The target is a MADF domain-containing protein from Aphididae.

Target sequence: MANRWSEETTLKFVQLYREHENLWNMFIPEYRNRDARSSSMEAIASELNITIKEVPKKIKALRSTYYLELAKIEKSKASGSGTNLVYKPLLPWFDDMNHIMKTATVKEKQTYSNFVSKIIIY

Starting minibinder sequence: NDDDEEDAFEEFISIFSSLSYEQLRRLPPAFIETLAEYIEDFGPDSPTGKKAAALLNKLLRAA

Predicted starting complex, target first:
């Protein structure tokens, strides 16, 4: 069975993800609480009638799509024109995901360097 | 579906690899975490993983 989601279902998913702040906001204690995170993922899965394993996979896929929209915005700024000439995303869930990603976990530069040491660097 | 995800990832790396340092600097910090997850998933020795690692290096130099 194809798992391609309708735009309506995708919007509902992103709205639910936004409502479950402990899944993305590192500044609240529930972010590090395993039981709270599991409960949030179960609630999303139950509401959309999908498996709990599908929740993190969909978050990852939508995060990628969100960043592709950001790239379009950044490319449209090449001439330094005002915001009226900048690409505007058409995805109905973009604003919700933008809120999530702008408040998501921020790590120090040294922490990112430690991740890179496990990976062959160009 | 899986084909759409693979196509999106390959396009993702190509697009972000073409951005200038200034454009990359404006991305949310969580972008680096997303990229690191992709490298782990695809493996650092894969062609896609090597491209993702090169992009990560470009990001770190931009910061």
């Amino acid at each position: 069975m194809a798992n391609r989601w309708s735009e309506e279902t995708t919007l509902k998913f992103v709205q639910l993800y936004r409502e479950h702040e402990n899944l993305w906001n590192m500044f609240i204690p529930e972010y590090r609480n395993r039981d709270a995170r599991s409960s949030s993922m179960e609630a999303i899965a139950s509401e959309l009638n999908i498996t709990i394993k599908e929740v993190p996979k969909k978050i990852k896929a939508l995060r990628s799509t969100y960043y592709l929209e950001l790239a379009k915005i950044e490319k449209s700024k090449a001439s330094g024109s005002g915001t009226n000439l900048v690409y505007k995303p058409l995805l109905p869930w973009f604003d919700d995901m933008n809120h999530i990603m702008k408040t998501a976990t921020v790590k120090e530069k040294q922490t990112y360097s430690n991740f890179v040491s496990k990976i062959i660097i160009y | 579906n899986d084909d759409d995800e693979e196509d999106a990832f390959e396009e993702f790396i190509s697009i972000f690899s073409s951005l200038s340092y200034e454009q990359l600097r404006r991305l949310p910090p969580a972008f680096i975490e997303t990229l690191a997850e992709y490298i782990e998933d695809f493996g650092p020795d894969s062609p896609t993983g090597k491209k993702a690692a090169a992009l990560l290096n470009k990001l770190l130099r931009a910061a």

Every structure and outcome here is a computer prediction, not a laboratory measurement.

## Design 1

Problem: How does the starting binder fare with L to M at position 19, R to K at position 26 and T to A at position 34?

Solution: Predicted affinity falls. Originally, L19 lies against target K75, R26 forms a salt bridge with target E74, and T34 rests on target Y67. The variant cannot be placed reliably, and no single change can be blamed. The starting binder remains the running best.

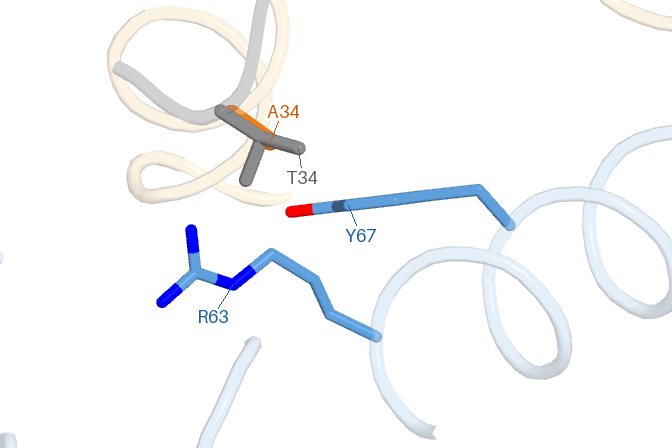
T to A at position 34 near target R63 and Y67, with the old side chain gray, the new one orange and target residues blue. Here and below, any dashes link polar atoms that lie close in one sampled model; the text follows the consensus of the predictions, so the two can differ.

## Design 2

Problem: What follows from F to Y at position 16, D to E at position 41 and N to S at position 57?

Solution: Predicted binding holds steady. Y16 keeps the packing against target Y67 and A71 and adds hydrogen bonds to their backbones, without net benefit. E41 preserves the salt bridge to target K60, and position 57 stays peripheral. The changes are dropped.

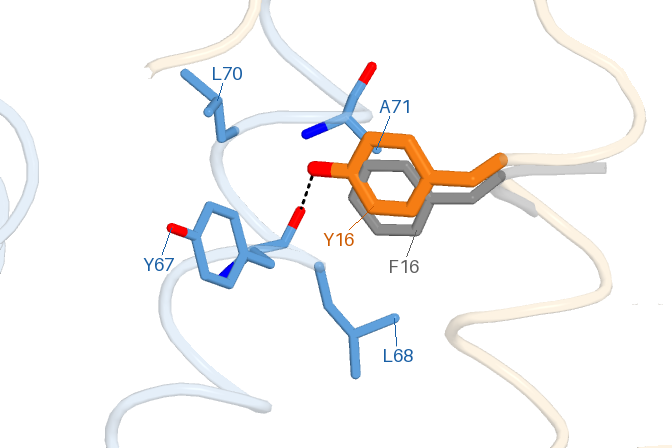
F to Y at position 16, beside target Y67 and A71.

## Design 3

Problem: What does T to M at position 34, in helix 3, do alone?

Solution: It is expected to hurt, so it is discarded. The threonine's contact with target Y67 gives way to an uncertain placement of the binder. Long, flexible methionine may fit poorly there.

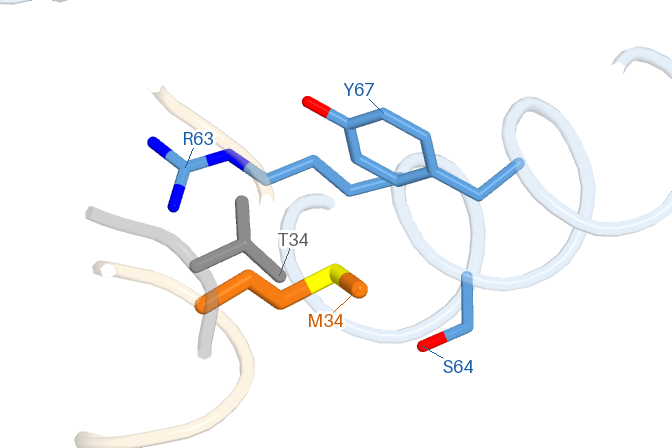
T to M at position 34, near target R63, S64 and Y67.

## Design 4

Problem: What about Y to N at position 38 with L to I at position 60?

Solution: This is expected to be a weaker binder and is set aside. Y38 packs against target K60 and hydrogen-bonds to target S64, while L60 meets target V116. No dependable model emerges for the variant. Losing the ring or reshaping the leucine could be responsible.

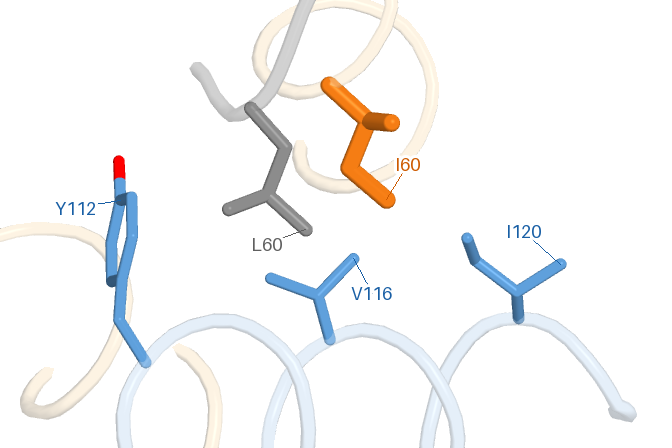
L to I at position 60, near target Y112, V116 and I120.

## Design 5

Problem: How does T to G at position 34 fare alone?

Solution: The design is predicted to bind worse and is not kept. Glycine has no side chain to rest on target Y67, and the binding arrangement becomes uncertain. With methionine also unfavorable, threonine's size and shape seem to suit the starting interface.

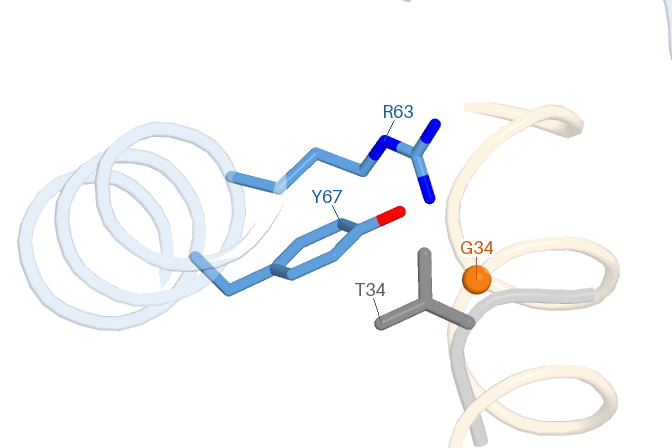
T to G at position 34, near target R63 and Y67.

## Design 6

Problem: What happens with I to M at position 32, in helix 3?

Solution: Predicted affinity rises sharply, making this the running best. Both residues pack against target Y112, but unbranched methionine may settle against the ring more easily. Elsewhere, binder P28 gains target K102, binder A53 gains target I119, and binder L60 trades target V116 for K109.

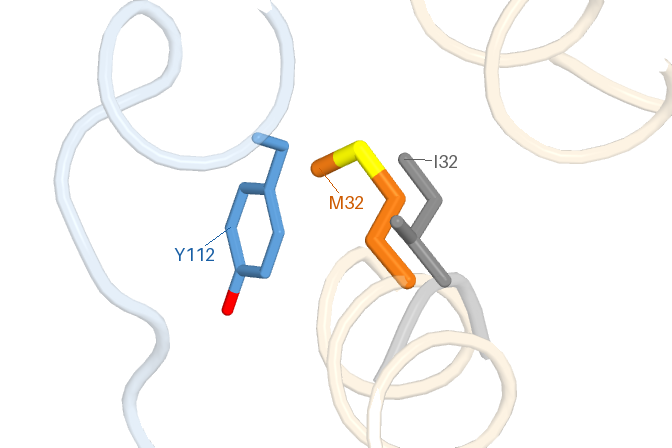
I to M at position 32, beside target Y112.

## Design 7

Problem: With M32 in place, what does L to K at position 60, in helix 4, do?

Solution: It is predicted to destabilize the complex severely, and leucine stays. L60 nestles among target K109, Y112 and S113, its backbone hydrogen-bonding to K109. The variant has no reliable placement. Lysine's charge may be costly in this packed site beside another lysine.

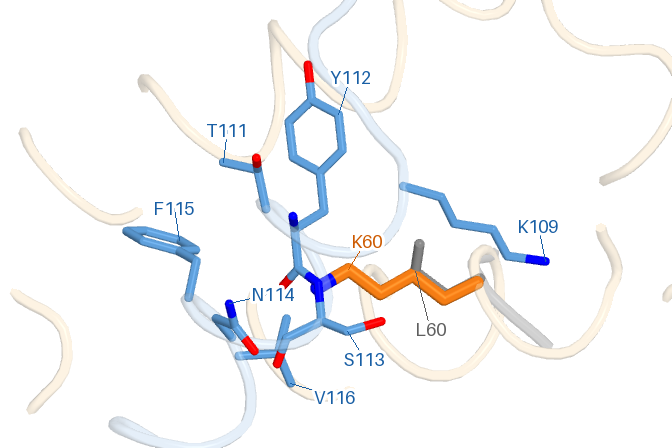
L to K at position 60, overlaid on the earlier design's pose near target K109, Y112 and S113.

## Design 8

Problem: How do L to N at position 27 and E to Q at position 33 fare together?

Solution: Predicted affinity drops, and neither is kept. Loop residue L27 packs against target L70, whereas polar N27 only grazes target E74. Q33 retains the hydrogen bond to target Y112 and adds one to the target V106 backbone, but loses the salt bridge to target K107. The binder also shifts, obscuring the cause.

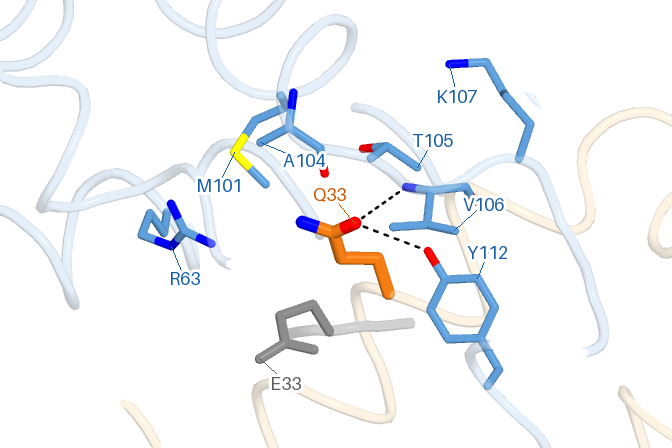
E to Q at position 33, near target V106, K107 and Y112.

## Design 9

Problem: What comes of Q to L at position 23, P to I at position 29 and E to Q at position 37?

Solution: The design is predicted to bind far worse and is discarded. In the running best, Q23 hydrogen-bonds to the target E74 backbone, P29 touches target V106, and E37 pairs with target R63. The changes remove a hydrogen-bonding group, a rigid ring and a charge. Any could matter, and the variant's position is too uncertain to say.

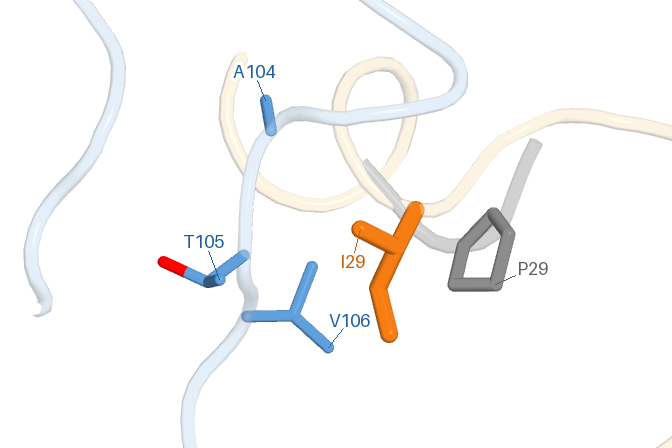
P to I at position 29, overlaid on the earlier design's pose near target T105 and V106.

## Design 10

Problem: What is the effect of A to N at position 8, A to I at position 30 and F to Y at position 31?

Solution: Predicted affinity falls steeply, so the running best stands. N8 only brushes the target around S64, and I30 packs against target Y67 and M101, which alanine scarcely reaches. Y31 still meets target Y67 but lacks F31's backbone hydrogen bond to it. The binder shifts, and its P28 leaves target Y67. These contacts do not clearly explain so large a loss.

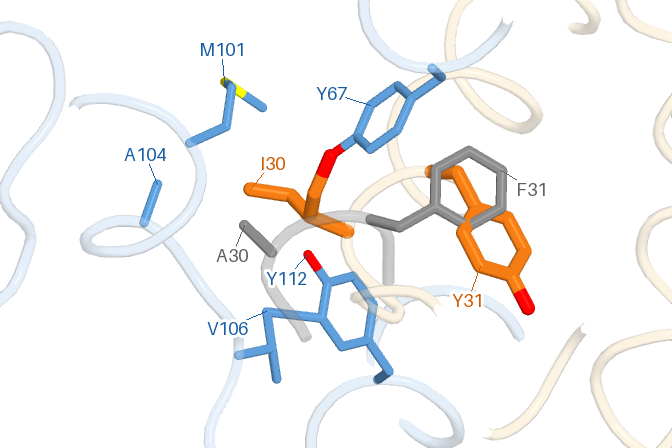
A to I at position 30 and F to Y at position 31, near target Y67 and M101.

## Design 11

Problem: What do L to M at position 19 and A to Q at position 63 do?

Solution: Predicted binding is essentially unchanged, and neither is adopted. Loop position 19 exchanges target K75 for A71 and E74, apparently an even trade. The binder's last residue only skims target K109, as alanine or glutamine.

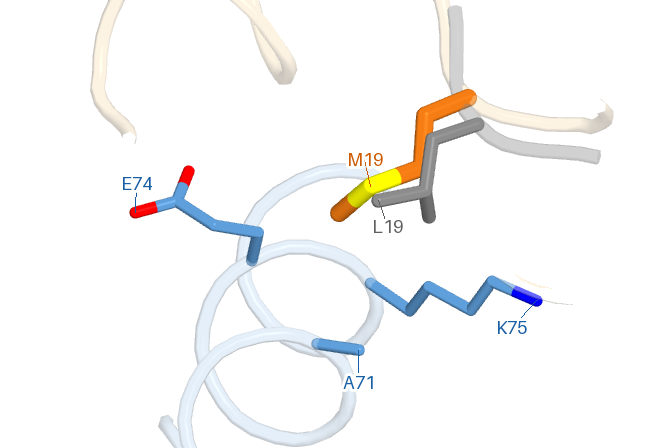
L to M at position 19, near target A71, E74 and K75.

## Design 12

Problem: What if E to Q at position 11 accompanies A to Q at position 63?

Solution: The pair is expected to hurt and is dropped. Neither E11 nor Q11, in helix 1, has a lasting target contact, and position 63 still just skims target K109. The contacts leave this result unexplained.

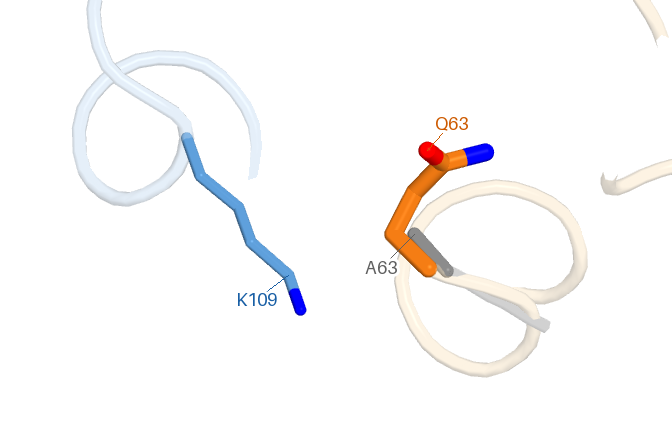
A to Q at position 63, near target K109.

## Design 13

Problem: How do A to N at position 8, A to I at position 30 and T to G at position 34 fare together?

Solution: This is expected to be a stronger binder and becomes the running best. Unlike alanine, N8 hydrogen-bonds to target S64 and T65. I30 packs against target Y67, L70, M101 and V106, a largely hydrophobic patch. G34 gives up threonine's packing on target R63 and Y67, and the binder shifts.

Each change appears earlier in a design predicted to bind worse. Glycine may make room for the new arrangement, but no change can be credited alone.

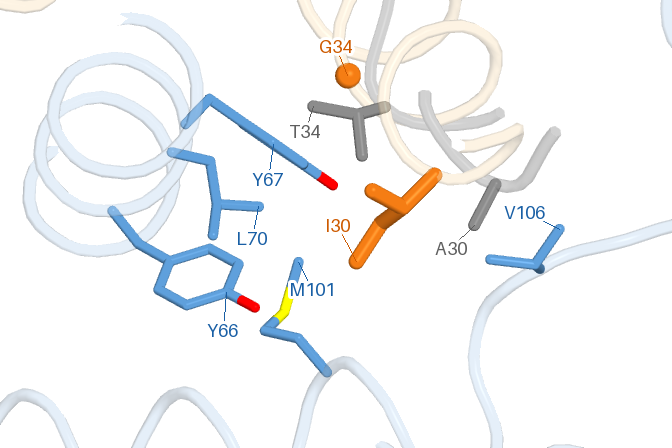
A to I at position 30 and T to G at position 34 near target Y67, L70 and M101, with the old binder overlaid on the new pose.

## Design 14

Problem: What follows from E to Q at position 33 with Y to F at position 38?

Solution: The pair is predicted to stabilize the complex, and both join the running best. Q33 exchanges glutamate's salt bridge to target K107 and hydrogen bond to target Y112 for hydrogen bonds to target Y67 and the V106 backbone. Its amide can donate to a backbone carbonyl, which a carboxylate cannot. F38 keeps target S64 and adds packing on Y67. Design 8 also contains Q33, so context or the accompanying change probably matters.

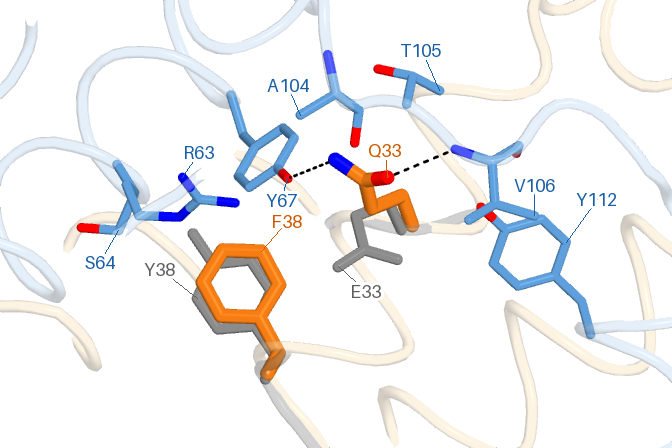
E to Q at position 33 and Y to F at position 38, near target S64, Y67 and V106.

## Design 15

Problem: What does A to P at position 63 do?

Solution: Predicted affinity stays level, and alanine is retained. Proline loses alanine's packing against target K109, suggesting that this terminal contact contributes little.

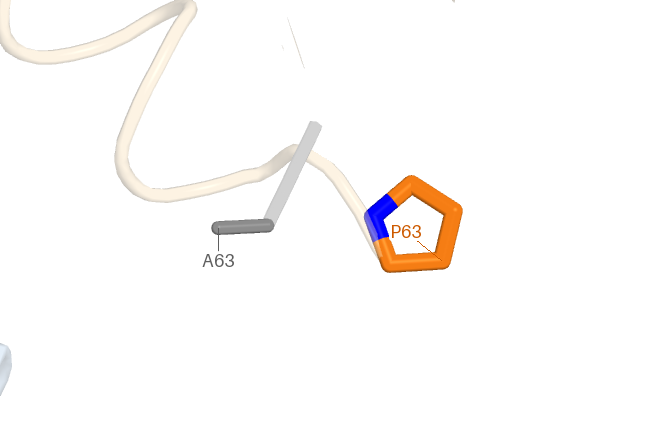
A to P at position 63, with the old binder overlaid on the new pose and no target residue close enough to draw.

## Design 16

Problem: How do L to M at position 19 and F to Y at position 31 fare?

Solution: The design is predicted to bind about equally well and is not adopted. M19 reaches target E74, where leucine has no lasting contact. Y31 keeps the packing against target L70, A71 and E74, adding hydrogen bonds to E74 and the L70 backbone. These may only repay the cost of taking its hydroxyl out of water.

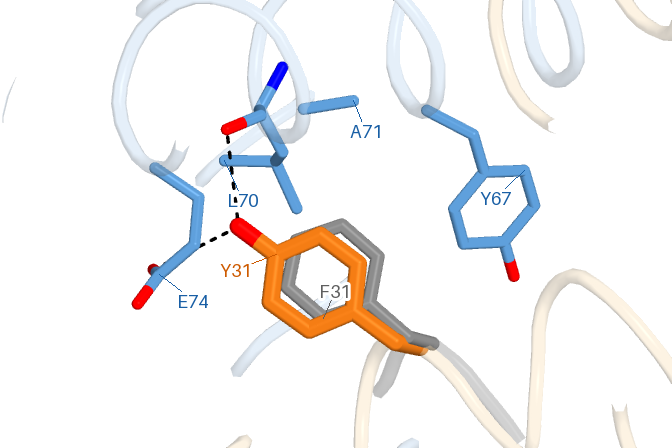
F to Y at position 31, near target L70, A71 and E74.

## What the predictions favor

Design 14 is the best overall, predicted to bind far better than the start. It carries N8, I30, M32, Q33, G34 and F38.

Final sequence: NDDDEEDNFEEFISIFSSLSYEQLRRLPPIFMQGLAEFIEDFGPDSPTGKKAAALLNKLLRAA

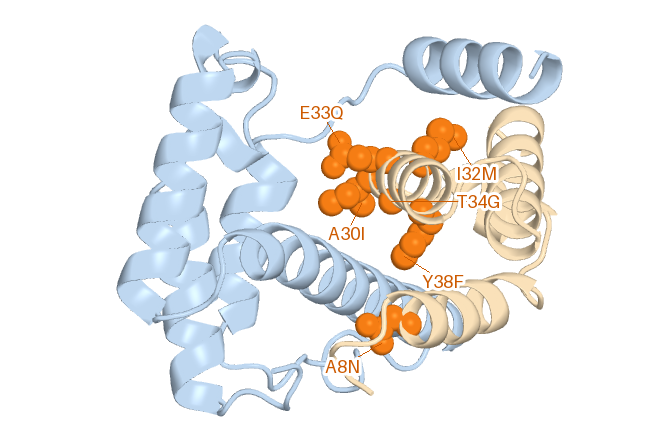
The final complex, with the target pale blue, the binder pale orange and changed side chains as orange spheres.

The predictions favor hydrophobic coverage of two target surfaces. Binder F12, I15, F16, I30, F31 and F38 line the helix bearing target Y67, L68, L70 and A71. Binder M32, I39, L56 and L60 cover the stretch bearing target Y112, F115, V116 and I119. Methionine at position 32 is the only gain traced to one change.

Polar partners complete the modelled interface: an amide at binder position 8 for target S64 and T65, another at position 33 for target Y67 and V106, and an acid at position 37 for target R63.

The predictions argue against lysine at binder position 60, and against methionine or glycine at position 34 in the starting design. Glycine there is favored only in combination, with N8, I30 and M32 present. Binder positions 19 and 63 appear tolerant, and extra hydrogen bonds from tyrosine at position 16 or 31 bring no evident gain in the combinations tried.